# Mutating a minibinder against a GNAT acetyltransferase domain

The target was an acetyltransferase (GNAT) domain-containing protein from Actinomycetes, or possibly one domain of it.

Target sequence: MAAPSLHVRPLTRADRSAVRDLALINNMFAPEDMTGFDEMLSGYLDATMPEHQWAVAVSEANPAIQGACYWAPEPFADRVWNLYFLAVDPAVHGRGAGSALVDHVVTILTSAGESIARVLIVETSSTDSYRRARHFYLARGFVQEATIREFYGPSDDKIVFWRRISG

Starting minibinder, 76 residues: TAGVLILLKPLIMLLRALMRPLRASGDEGEKRAIAAHIERVLDISRGILERRKDNPAFRPLAEQVEQIEREFRASQ

Computed backbone of the complex, before any changes:
């Protein structure tokens, strides 16, 4: 069966519960930290943080959310944006939701122009649990720009992926 | 780990974004609502940081939260 078309759109209030579940099923945060995730979503949904953006990937055949992402300006940097969050439902890995979300972010930032967006970064880890993510970003035109050894602890380095948007 | 920075950096940015209207508002009801929101986000942020108090990578973020709290208390 051919995979149904994916549509990427802004996150809405109705999506909150499903996006929260994506973060949990991907083991991105300890359950005790989820109140922070809830507050981050509220900042976006209530327009307290207008430069902070969320999008979801849905299929035409099934309105269930297949993935979500969040990007925002990197503080203390010149027109650098950070893709802080990208999660895809494990049941649909390899069906293009991650690529569609990244392509959407790159399109939005490119369309905003050089005065707004120059660079997109992603902060990852050197651990084995991030190996698939690191390969994914390399395949999406990012380069491994920096490694900060033991940033997260012994044997757990911060690995920063970088991609030019404009300029 | 890397995921915790996804929470802490935006929460700190939210705290800073809330401090501006708190200082600028002339309405006491609005100021109380904003202050209550800041209190909630401070409590959440401190909880996350307390669970990572033995990890020195989080010290700069803890210092930022502490600085924001001092500024907030001084404005109250």

## The site

Binder helix 1 lay across a largely hydrophobic surface that included target Phe29, Met40, Tyr70, Tyr84 and Tyr152, with target Glu74 and Glu123 alongside. Binder helix 2 faced an acidic helical stretch of the target bearing Glu32, Asp33 and Glu39.

All structures and binding effects described here were predicted by computation, not measured. Each mutant was built on the baseline, meaning the best design up to that point.

## p.Ile44Leu

Binder Ile44, in helix 2, rested against target Thr35 and Glu39. After p.Ile44Leu, the binder showed a predicted loss in affinity, so the starting design remained the baseline. Leucine kept both partners, but binder Ile6 lost target Phe29. The different branching may have altered how the helices sat.

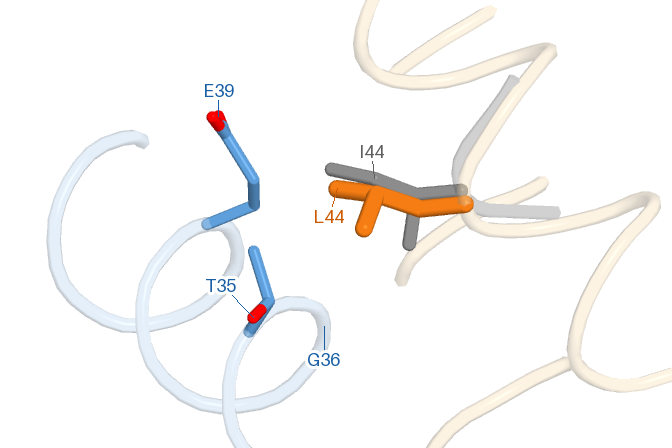
Binder p.Ile44Leu beside target Thr35, Gly36 and Glu39, with the old side chain gray, the new one orange and target residues blue. Only one of the repeated predictions is pictured each time, with dashes for its possible hydrogen bonds; the text counts only contacts that most of the models share.

## p.Ala2Leu

Binder Ala2, at the start of helix 1, touched target Tyr130 and Tyr152. Relative to the baseline, p.Ala2Leu was predicted to bind better, and it was carried forward. Leucine retained both tyrosines and also reached target Glu123 and Thr124. It probably filled space that alanine's methyl group had left empty, outweighing some packing lost further along the helix.

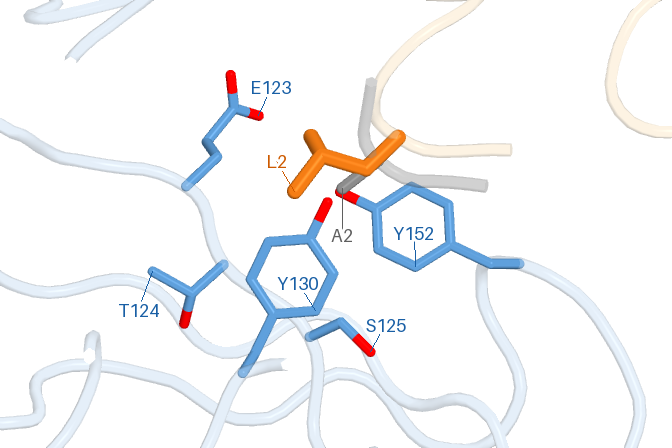
Binder p.Ala2Leu among target Glu123, Thr124, Ser125, Tyr130 and Tyr152.

## p.Leu2Phe/p.Arg51Gln

Binder Leu2 contacted target Glu123, Thr124, Tyr130 and Tyr152. In helix 2, binder Arg51 hydrogen-bonded to the backbone of target Glu32 and formed a salt bridge with target Asp33. With p.Leu2Phe/p.Arg51Gln in place, the modelled binder held the target more loosely, and the pair was dropped.

Phenylalanine kept leucine's partners, whereas glutamine only grazed target Glu32. Losing arginine's polar interactions was a plausible cause, although neither mutation was tested alone.

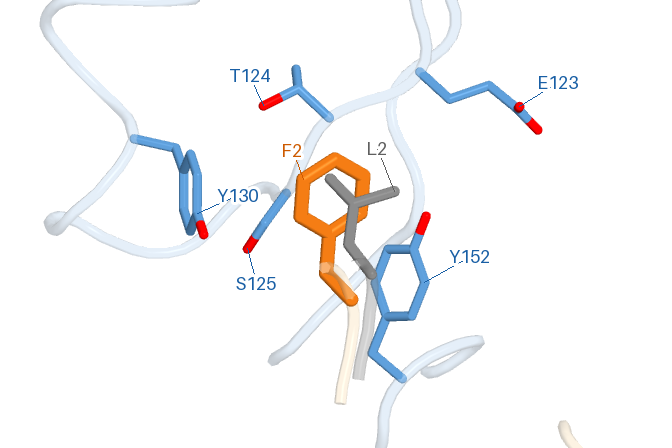
Binder p.Leu2Phe among target Glu123, Thr124, Ser125, Tyr130 and Tyr152.

## p.Leu14Tyr

Binder Leu14, in helix 1, lay against target Thr48 and Met49. After p.Leu14Tyr, computed affinity fell below the baseline, so leucine stayed. Tyrosine hydrogen-bonded to target Thr48 and touched target Glu39 and Met49. These contacts did not explain the loss, though fitting a larger, more polar side chain may have carried a cost.

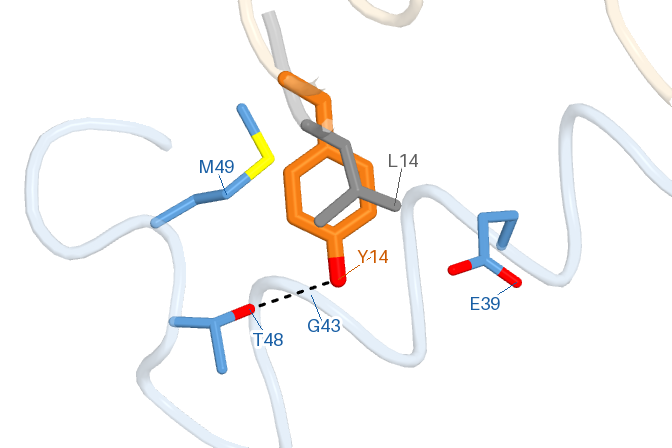
Binder p.Leu14Tyr with target Glu39, Gly43, Thr48 and Met49.

## p.Leu5Tyr/p.Leu11Arg

In helix 1, binder Leu5 touched target Tyr152, and binder Leu11 covered target Gly36. Relative to the baseline, p.Leu5Tyr/p.Leu11Arg was predicted to bind far worse and was set aside.

Tyrosine added target Phe151, and arginine hydrogen-bonded to the backbone of target Gly36. Elsewhere, binder Pro10, Leu14 and His37 lost their respective interactions with target Met40, Thr48 and Glu39. A long, charged side chain against the target helix may have disturbed its neighbours, but this mutant could not separate the two mutations.

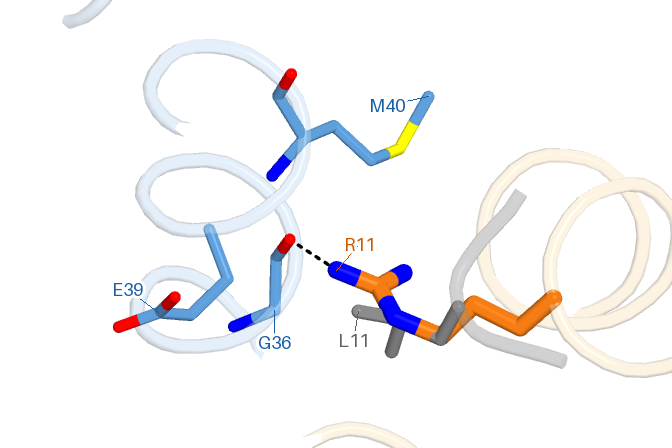
Binder p.Leu11Arg with target Gly36, Glu39 and Met40.

## p.Arg40Phe

Binder Arg40, in helix 2, formed a salt bridge with target Glu39. Once p.Arg40Phe was introduced, the binder was expected to bind more loosely, and the baseline stood. The ring still touched the glutamate but could not complement its charge, which probably accounted for the loss.

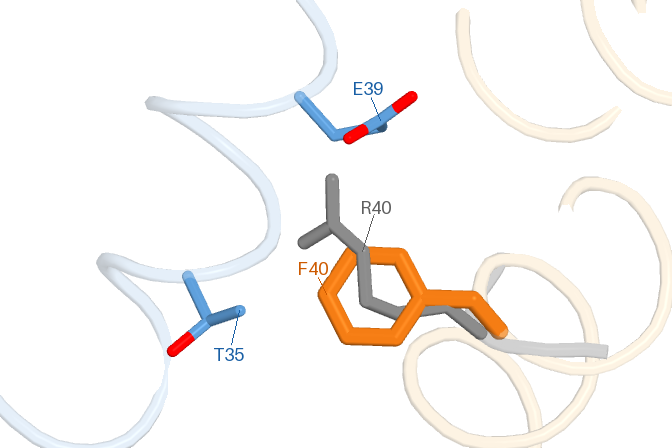
Binder p.Arg40Phe near target Thr35 and Glu39.

## p.Lys9Pro

Binder Lys9, in helix 1, made salt bridges to target Glu74 and Glu123 and leaned on target Tyr84. After p.Lys9Pro, the binder showed a large predicted loss in affinity, so lysine was retained. Proline made no lasting target contact, and binder Thr1 and Leu7 also lost packing. Besides removing the charge, proline lacks a backbone amide hydrogen and may have distorted the helix.

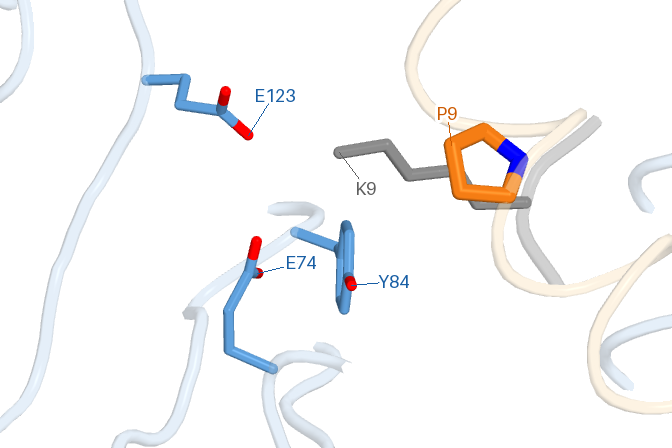
Binder p.Lys9Pro with target Glu74, Tyr84 and Glu123.

## p.Leu7Asn/p.Arg52Met

Binder Leu7, in helix 1, nestled among target Phe29, Asp33, Phe37 and Met40, while binder Arg52, in helix 2, formed a salt bridge with that aspartate. Relative to the baseline, p.Leu7Asn/p.Arg52Met was computed to bind far worse and was discarded.

The binder shifted on the target. Asparagine found no stable partner, methionine merely brushed target Phe151, and binder Arg51 let go of target Glu32. Either the lost hydrophobic anchor or the lost charge pair could have been responsible.

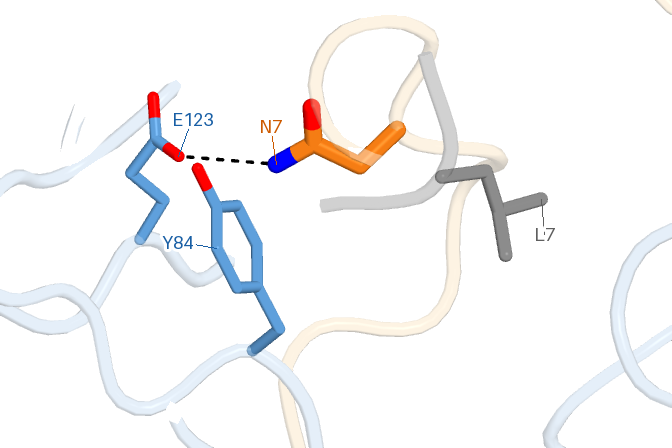
Binder p.Leu7Asn with target Tyr84 and Glu123, the old binder superimposed on the new pose.

## p.Leu14Ile/p.Arg51Phe

Binder Leu14 touched target Thr48 and Met49, and binder Arg51 engaged target Glu32 and Asp33. With p.Leu14Ile/p.Arg51Phe, the modelled binder held the target much more loosely, and neither mutation was kept.

Isoleucine retained only target Met49. Phenylalanine lay against target Glu32 without the hydrogen bond or salt bridge, and new packing elsewhere apparently did not compensate. Both replacements of binder Arg51 thus accompanied losses, which suggested a role for it without isolating one.

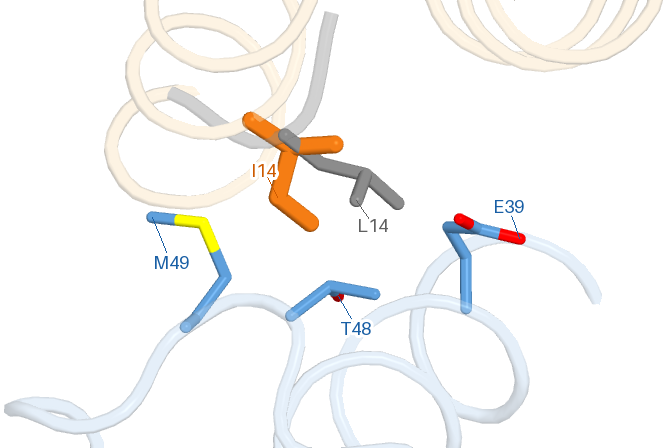
Binder p.Leu14Ile with target Glu39, Thr48 and Met49.

## p.Glu28Asp

Binder Glu28, in helix 2, had no persistent contact with the target. After p.Glu28Asp, predicted affinity was about level with the baseline, which stayed unchanged. Aspartate likewise found no partner, although binder Ile6 lost target Tyr84. Shortening a side chain away from the interface while keeping its charge probably mattered little.

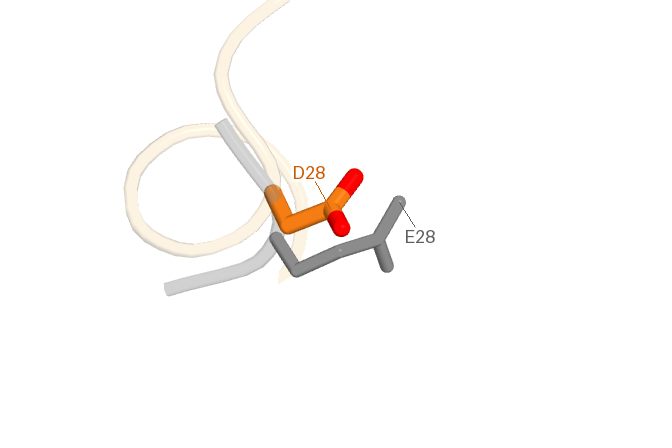
Binder p.Glu28Asp, with no target residue near enough to draw.

## p.Leu2Glu/p.Leu11His

Binder Leu2 sat among target Glu123, Thr124, Tyr130 and Tyr152, and binder Leu11 lay over target Gly36. Relative to the baseline, p.Leu2Glu/p.Leu11His was predicted to bind far worse and was not retained.

Glutamate gave up leucine's packing and came near the like charge of target Asp33. Histidine hydrogen-bonded to the backbone of target Gly36 and touched target Met40, while binder Leu7 and Leu14 lost contacts. Charge repulsion and disturbed packing may both have contributed.

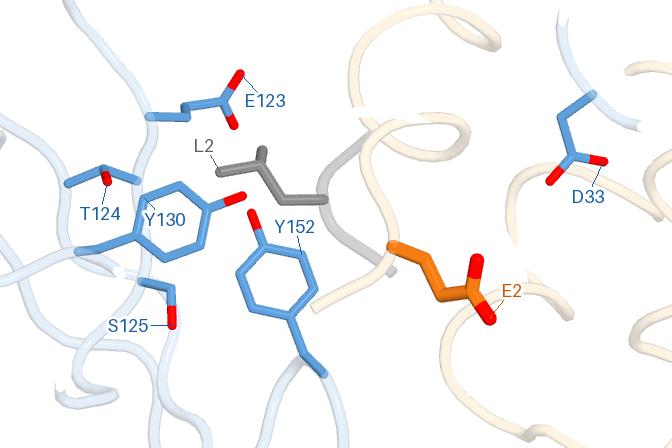
Binder p.Leu2Glu with target Asp33, Glu123, Thr124, Ser125, Tyr130 and Tyr152.

## p.Leu18Phe

Binder Leu18, late in helix 1, touched target Thr48. Once p.Leu18Phe was introduced, the binder was expected to bind more loosely, so leucine stayed. Phenylalanine met the same threonine and nothing new. The contacts offered no clear explanation, though the rigid ring may have fitted less comfortably.

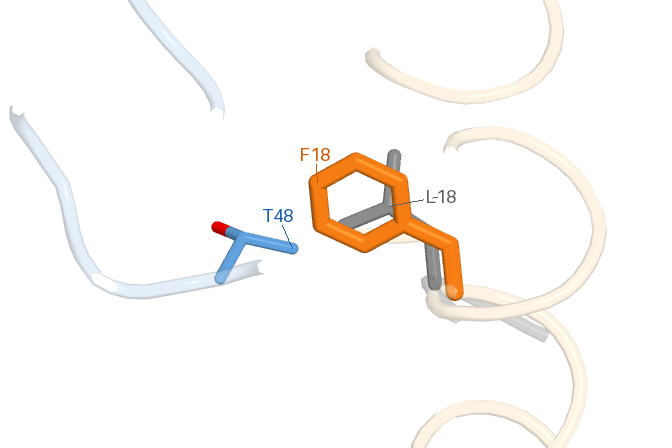
Binder p.Leu18Phe beside target Thr48.

## p.Leu5Tyr/p.Pro21Arg

Binder Leu5 touched target Tyr152, while binder Pro21, further along helix 1, had no regular partner on the target. After p.Leu5Tyr/p.Pro21Arg, the binder showed a predicted gain in affinity and became the new baseline.

Tyrosine lay against both target Phe151 and Tyr152, and arginine made no lasting contact. Aromatic packing may have helped, as may removing a proline from a helix, so neither mutation could claim the credit. The result did suggest that p.Leu11Arg had been the liability in the earlier pairing with p.Leu5Tyr.

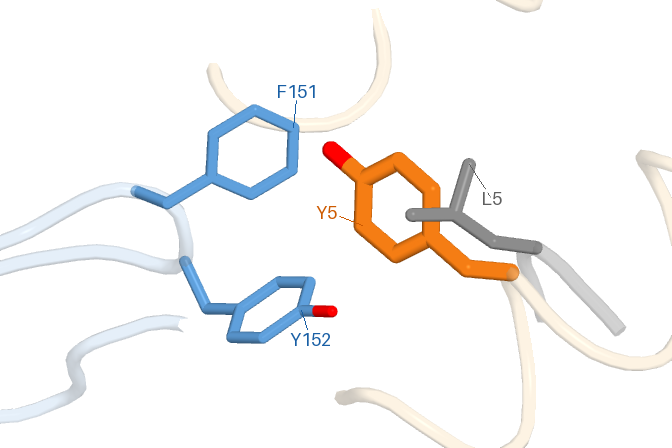
Binder p.Leu5Tyr beside target Phe151 and Tyr152.

## p.Val41Lys/p.Ile48Asn

In helix 2, binder Val41 touched target Glu39, and binder Ile48 touched target Asp33. Relative to the baseline, p.Val41Lys/p.Ile48Asn was computed to bind far worse and was dropped.

Lysine gained a salt bridge to target Glu39, but asparagine only skimmed target Asp33 and Thr35, and contacts along binder helix 1 rearranged. Making both hydrophobic positions polar may have cost more in packing than the charge pair returned.

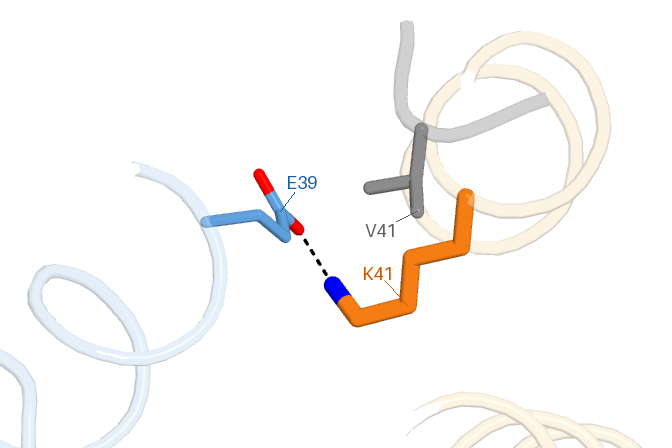
Binder p.Val41Lys beside target Glu39.

## p.Leu14Tyr on the updated baseline

Binder Leu14 still rested on target Thr48 and Met49. With p.Leu14Tyr, the modelled binder again held the target more loosely, and the baseline stood. Tyrosine added target Glu39 and Gly43 and a hydrogen bond to target Thr48, but binder Leu11 lost target Gly36 and binder Leu18 lost target Thr48. Here the larger ring may have gained contacts at its neighbours' expense.

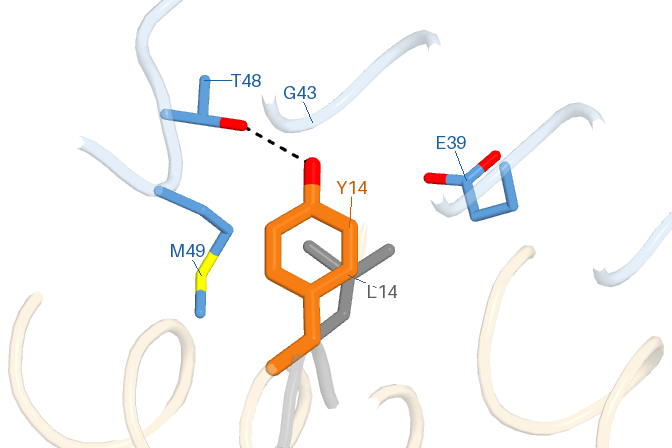
Binder p.Leu14Tyr among target Glu39, Gly43, Thr48 and Met49.

## p.Pro10Ile

Binder Pro10, in the middle of helix 1, contacted target Met40 and Tyr70. After p.Pro10Ile, the binder showed a predicted gain in affinity over the baseline, and the mutation was kept.

Isoleucine held both partners and added target Tyr84. Binder Arg21 now touched target Thr48 and hydrogen-bonded to the backbone of target Ala47, although binder Ile6 and Leu7 gave up some contacts. Isoleucine probably filled this hydrophobic patch better, and restoring a backbone amide hydrogen may have steadied the helix.

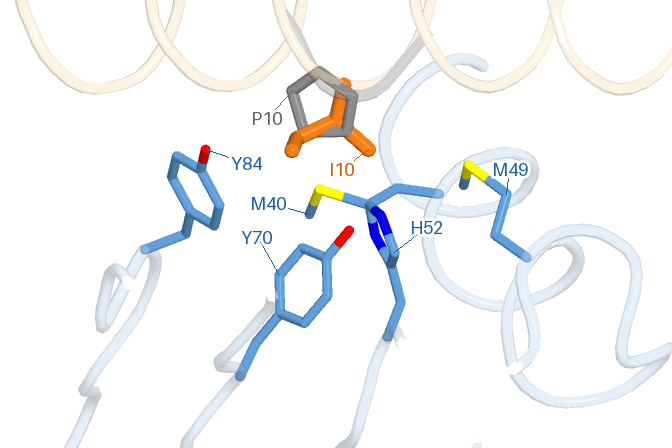
Binder p.Pro10Ile among target Met40, Met49, His52, Tyr70 and Tyr84.

## The resulting design

The best design carried p.Ala2Leu/p.Leu5Tyr/p.Pro10Ile/p.Pro21Arg. It was predicted to bind far better than the starting minibinder, and its interface was modelled with confidence.

Final sequence: TLGVYILLKILIMLLRALMRRLRASGDEGEKRAIAAHIERVLDISRGILERRKDNPAFRPLAEQVEQIEREFRASQ

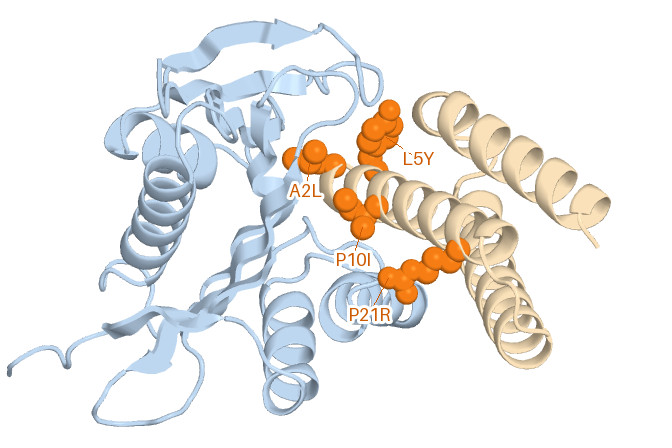
The whole final complex, with the target pale blue, the binder pale orange and side chains that differ from the start as orange spheres.

## What this target wants from a binder

The predictions favored a hydrophobic face on binder helix 1. The clearest evidence supported leucine over alanine at position 2, against target Tyr130 and Tyr152, and isoleucine over proline at position 10, against target Met40, Tyr70 and Tyr84. Binder Tyr5 and Arg21 were favored as a pair. Leucine was preferred to the aromatic residues tried at binder positions 14 and 18, while support for Leu7 and Leu11 came only from double mutants.

Around that face, the predictions favored positive charges opposite the target's acids, above all binder Lys9 between target Glu74 and Glu123. On binder helix 2, arginine was preferred to phenylalanine at position 40, and isoleucine to leucine at position 44, both near target Glu39. Double mutants gave less direct support for binder Arg51 and Arg52 beside target Asp33, and for nonpolar residues at binder positions 41 and 48.

The computed results argued against proline at binder positions 9 and 10, extra aromatic bulk at 14 and 18, and combinations that put polar residues in place of hydrophobic anchors. A new hydrogen bond or salt bridge was no guarantee of better predicted binding, especially when the surrounding packing suffered.